Client: My target is a C-type lysozyme inhibitor domain-containing protein from Weeksellaceae, and the site spans strands and loops. The binder is a nanobody, numbered sequentially along its chain.

Target: MKNCFLVLTLAATLFTACSKPENNNTENAESSLEQEAQILKCENGSTLTAIYFADGDMVAVKIKKDQEKEEKLSARGTNQNGDPFFGNSTYTWELLEDGKAGRLTHKDGSDCIYR

Starting nanobody: EVQLVESGGGLVQAGGSLRLFCAASGFTISLYNMAWLRQAPGKRREWVADIFLGGPPSYADSVKDRFTISRDNAKNTVSLQMNSLKPEDTAIYFCARARFTSDASRRDPDKYVTYWGQGTQVTVSS

A model of the two together, with the target as the first chain:
Amino acid sequence: MKNCFLVLTLAATLFTACSKPENNNTENAESSLEQEAQILKCENGSTLTAIYFADGDMVAVKIKKDQEKEEKLSARGTNQNGDPFFGNSTYTWELLEDGKAGRLTHKDGSDCIYR
Amino acid sequence: EVQLVESGGGLVQAGGSLRLFCAASGFTISLYNMAWLRQAPGKRREWVADIFLGGPPSYADSVKDRFTISRDNAKNTVSLQMNSLKPEDTAIYFCARARFTSDASRRDPDKYVTYWGQGTQVTVSS
């Protein structure tokens, strides 16, 4: 597991244990490493775990809402403010507040802001 | 708060090299379009290079093959390696967080940049 550069995610530090995988491919460390998990909460009590990682030449995110299956969302672009958004067939994840929050929108139109 | 702090500028002879660094705080650089721009004496600020979402970098024609933009996600820094420097490269160099990467946007820094660093002076003597 990587060094204990704990990304300062608020209460998420309670869950972040220092561990790092060490496997074969190391020369792409800066582009292939997963960022530390961010644990975010919606006002309705839902919890979202987001892990950003390099996916080829782009960034992707793995999200896990509550106890649902973890899903990969691929980068789809940025808005006029330069905030990135990610998506798959089920969800769109748009970064807000300089990356400290995001809006998760389900294909049925429901959404919440996770912080 | 979002802050961008440049370092590494200085005086160098033509043909030399410099590496600029930009330390970012208040956001995660790997998720944003990061750029270098410069302002030569008496001229408007111009785009130099940008790197977007871990994708391939883009460069202005005047610096292509001489400059390399890169980022270090662990240190939350962006750097600009500048080789084969020319007197025409003399400028204040700014680190920036940018909105998008179209050619039209790059020609208008006020529409392109969301946050500016303070700048670092690079002087290339003949």

Consultant: Every structure and effect here comes from computer prediction, with no lab measurement. The starting nanobody has no reliable placement on the target. Each round is compared with the baseline, the best design so far, and residues are the nanobody's unless I say "target".

Client: Is R99H+T114V, in CDR3, predicted to be enhancing, neutral or detrimental for affinity?

Consultant: Predicted to be strongly enhancing, and it becomes the baseline. A defined pose appears: H99 hydrogen-bonds to target T78 and the target N79 backbone and rests against target Q80, while V114 meets target N81. Histidine plausibly suits this polar patch, but either mutation could be responsible.

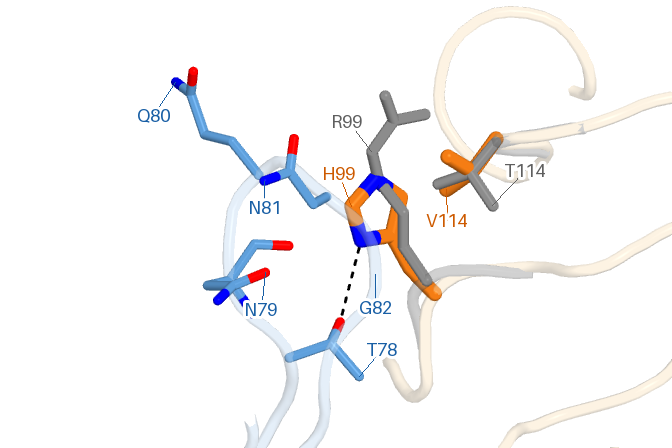
R99H+T114V near target T78, N79, Q80 and N81, with old side chains gray, new ones orange and target residues blue. Here and below, any dashes link polar atoms that lie close in one sampled model; some don't hold up in repeat predictions, and the text doesn't count them.

Client: What affinity change is expected from L53F+P57T+H99R, spanning CDR2 and CDR3?

Consultant: A large decrease, with no dependable pose. In the baseline, L53 nestles against target Y52, V59 and F86, while P57 has no lasting contact. Phenylalanine may crowd that hydrophobic patch, though the hydrogen-bonding H99 is replaced too.

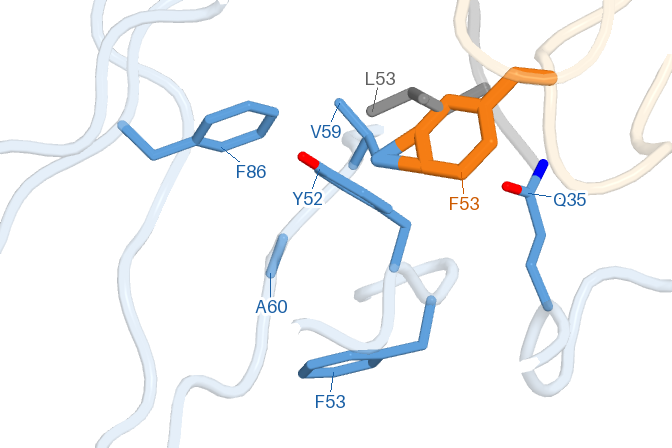
L53F beside target Y52, V59 and F86.

Client: Estimate whether L53F+H99R+V114D improves, impairs or maintains predicted binding.

Consultant: It is expected to impair binding severely, and the placement is uncertain. Two mutations recur, making them suspects, but V114D also puts a charge where valine touches target N81.

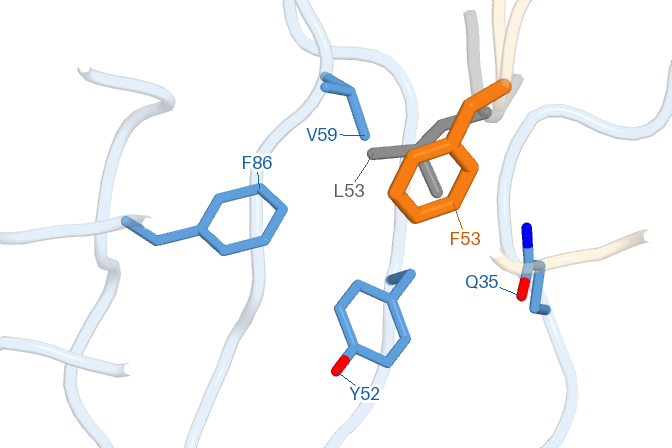
L53F with target Q35, Y52, V59 and F86.

Client: Tell me what S30N+Y32R, in CDR1, does to predicted affinity.

Consultant: It lowers it sharply, leaving no credible pose. Baseline S30 hydrogen-bonds to target Q35. Y32 lies against target G82, D83, P84, D98 and G99, bonding to target D83 and the backbone of the last two. Arginine might seem suited to those aspartates, but probably cannot reproduce the ring's fit.

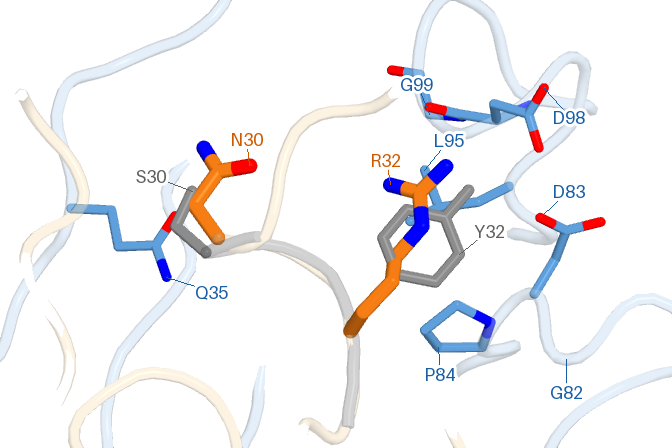
S30N+Y32R overlaid on the baseline pose, near target Q35, D83, P84 and D98.

Client: How would you classify S30T+A98M+F100T, in CDR1 and CDR3?

Consultant: Detrimental to predicted affinity. T30 still bonds to target Q35, and M98, like alanine, only grazes target G82, but the F100 backbone bond to target T78 disappears. The pose shifts: despite gains such as Y115 bonding to target D98, Y32 loses target D83 and L31 loses target L95.

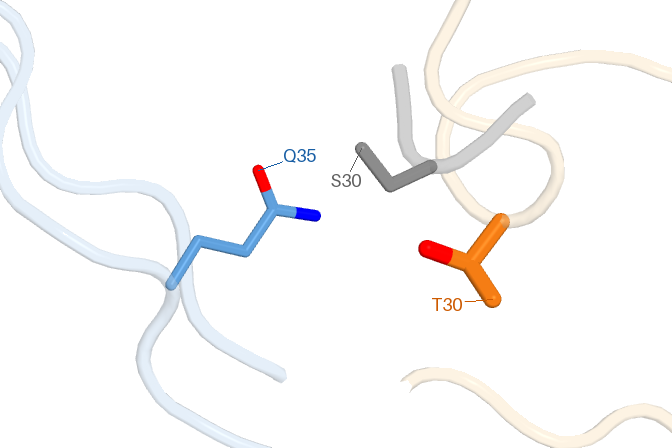
S30T beside target Q35.

Client: What is the expected affinity change for L31W+A98E+F100T, in the same loops?

Consultant: A large decrease, with no settled pose. Tryptophan may be too bulky where L31 fits against target Y52 and L95. However, A98E adds charge near target G82 and F100T recurs, so the cause stays open.

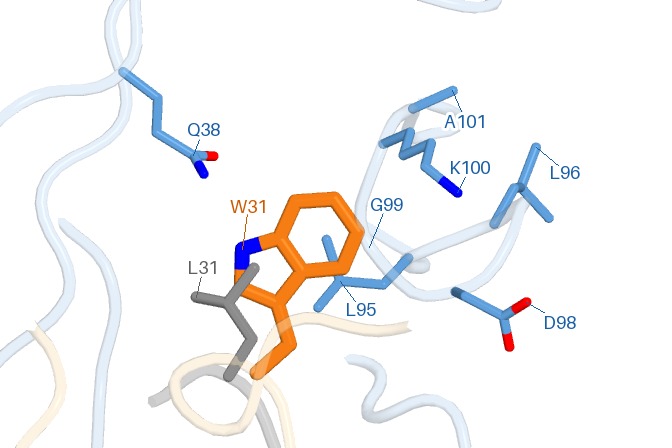
L31W overlaid on the baseline pose, near target L95, D98 and G99.

Client: Is T28S+I29V+P56S, in CDR1 and CDR2, expected to improve, impair or maintain binding?

Consultant: It is predicted to improve binding, and all three carry forward. The contacts do not explain why: T28 brushes target D98 and P56 leans on target D57, whereas none of the new residues holds a steady contact.

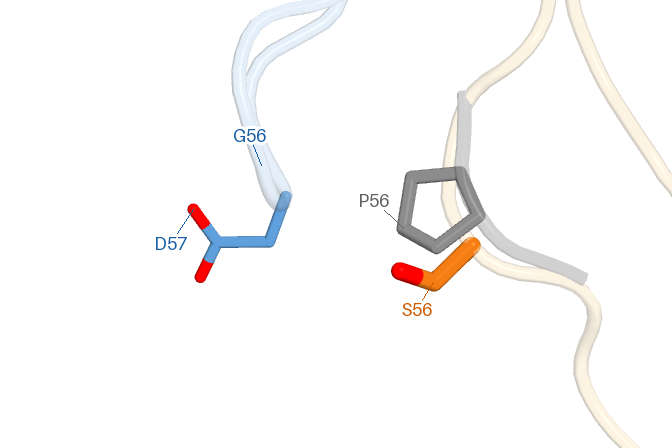
P56S beside target G56 and D57.

Client: What does L53S+S58N+H99R, in CDR2 and CDR3, do to modelled affinity?

Consultant: It raises it, giving a new baseline. S53 gives up leucine's contacts with target Y52 and F86, but still touches target V59 and now hydrogen-bonds to its backbone. G54 gains a backbone-to-backbone bond with target D57, and F52 moves from target V59 to target D57 and M58. A small polar residue may let CDR2 settle closer.

R99 trades histidine's contacts for a bond to the target Q80 backbone, so arginine is acceptable in this setting. N58 has no regular partner, and Y32 loses some packing.

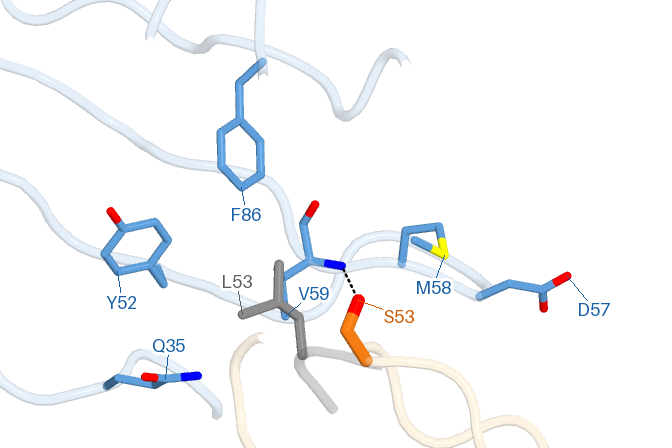
L53S among target Y52, D57, M58, V59 and F86.

Client: Classify the predicted effect of S28T+N33Y, in CDR1.

Consultant: Strongly detrimental, with no trustworthy pose. S28T restores a threonine present in earlier defined poses, so suspicion falls on N33Y. Asparagine only skims target M58, and tyrosine may not fit there.

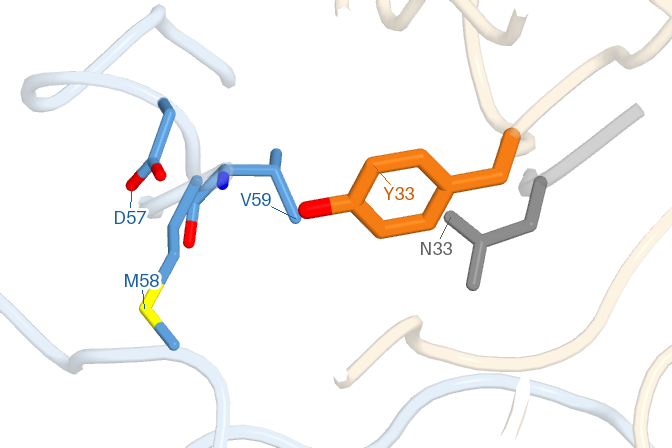
N33Y near target D57, M58 and V59.

Client: What affinity change is expected from F27N+S30N, also in CDR1?

Consultant: A large decrease. Position 27 still grazes target D98, while position 30 now bonds to target Q35 through its backbone instead of its side chain. G26 loses its bond to target K100, and Y32 its bond to the target D98 backbone, suggesting a disturbed loop.

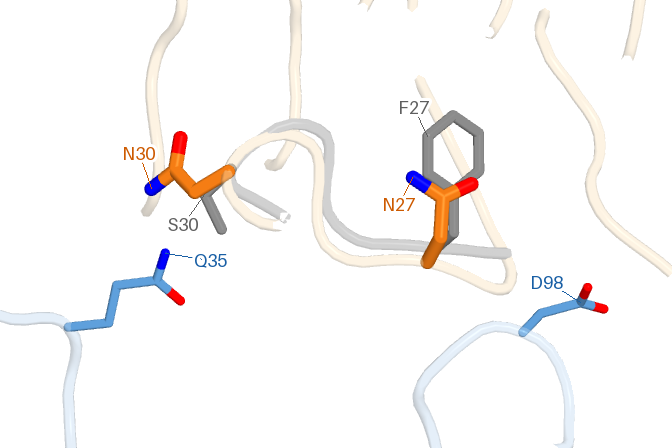
F27N+S30N with target Q35 and D98.

Client: Estimate how G55H+V114L, in CDR2 and CDR3, affects modelled binding.

Consultant: It is predicted to impair it greatly. H55 loses glycine's light touch on target D57, and L114 meets target G82 instead of target N81. The pose shifts, separating F52 from target D57 and M58 and breaking the Y32 bond to target D98. Glycine may permit a loop shape that histidine resists.

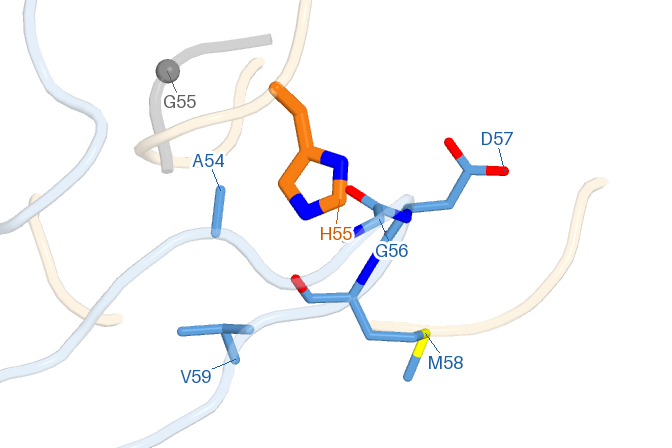
G55H near target G56, D57 and M58, with the baseline overlaid on the new pose.

Client: Tell me what L31R+S53R+G55Y, across CDR1 and CDR2, does to computed affinity.

Consultant: It lowers it steeply, and no clear pose remains. Long, charged arginines replace L31 against target Y52 and S53 against target V59, while tyrosine replaces glycine beside target D57. Crowding is a plausible cause.

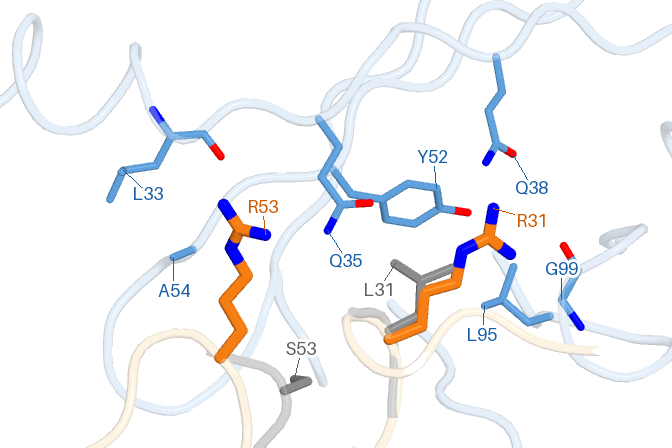
L31R+S53R overlaid on the baseline pose, near target Q35, Y52 and L95.

Client: Is S53L+S56P+V114T, restoring starting residues in CDR2 and CDR3, enhancing, neutral or detrimental?

Consultant: Predicted to be strongly detrimental. L53 touches target V59 and P84 but lacks serine's hydrogen bond. In the current baseline S56 bonds to target D57, which P56 does not, and T114 scarcely reaches target N81. F52 and Y32 lose contacts too.

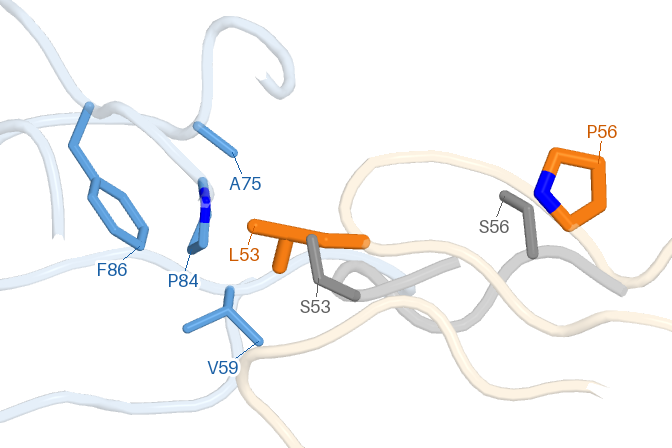
S53L+S56P with target V59, P84 and F86, the baseline overlaid on the new pose.

Client: What is the expected affinity change for S53P+S56P, within CDR2?

Consultant: A large decrease. P53 still touches target V59 and P56 brushes target G56, but both serine hydrogen bonds vanish, along with those from G54 to target D57 and Y32 to target D98. Proline lacks a hydroxyl and restricts the backbone, and either could matter.

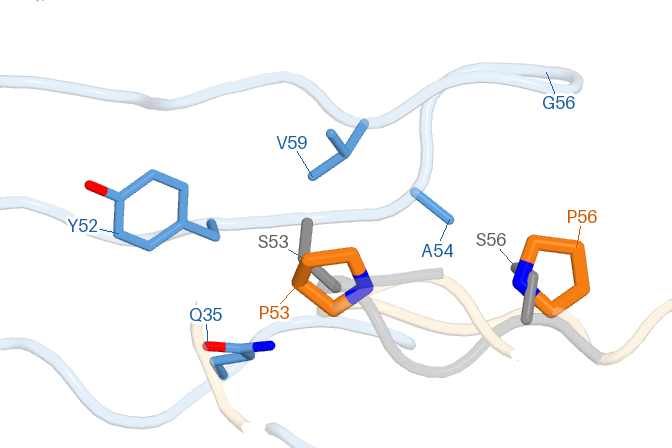
S53P+S56P near target Y52, G56 and V59, the baseline overlaid on the new pose.

Client: Is L31N+G55L, in CDR1 and CDR2, predicted to improve, impair or maintain binding?

Consultant: It is expected to impair binding badly, leaving the placement unresolved. Asparagine offers less hydrophobic surface than L31 to target Y52, and leucine adds bulk beside target D57. Their effects cannot be separated.

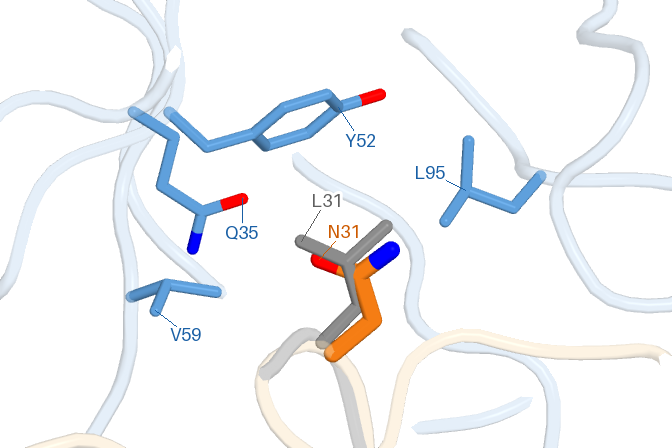
L31N overlaid on the baseline pose, near target Q35, Y52 and L95.

Client: Which design is best overall, and what does this target want?

Consultant: The round eight design, predicted to bind far better than the start, with a confidently modelled interface. It carries T28S+I29V+L53S+P56S+S58N+T114V, with position 99 back to arginine.

Final nanobody: EVQLVESGGGLVQAGGSLRLFCAASGFSVSLYNMAWLRQAPGKRREWVADIFSGGSPNYADSVKDRFTISRDNAKNTVSLQMNSLKPEDTAIYFCARARFTSDASRRDPDKYVVYWGQGTQVTVSS

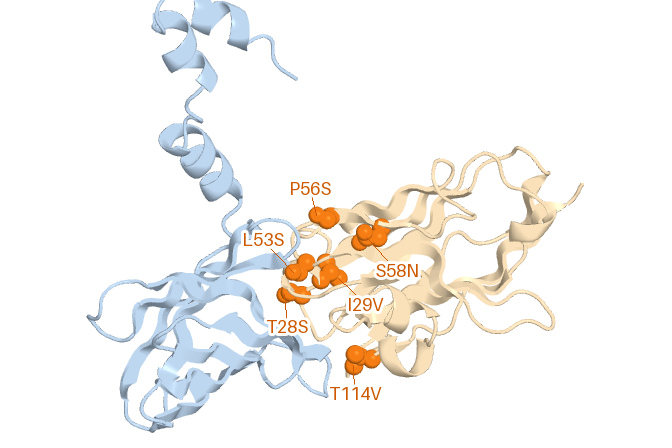
The final complex, with the target pale blue, the binder pale orange and side chains that differ from the start as orange spheres.

Consultant: Since mutations always come in groups here, individual preferences are inferences. In CDR1, the predictions favor serine at 30 for target Q35, a medium hydrophobic residue at 31 against target Y52, and tyrosine at 32 between target D83 and D98. In CDR2, they favor F52 against target D57 and M58, small hydrogen-bonding side chains at 53 and 56 for target V59 and D57, and glycines between them.

In CDR3, R97, never varied, forms salt bridges with target D83 and D98, F100 lies against target M58 and T78, and V114 meets target N81. Position 99 can hydrogen-bond as histidine or arginine. The predictions disfavor designs with bulk at 33, 53 or 55, prolines replacing the CDR2 serines, or substitutions at 30 to 32.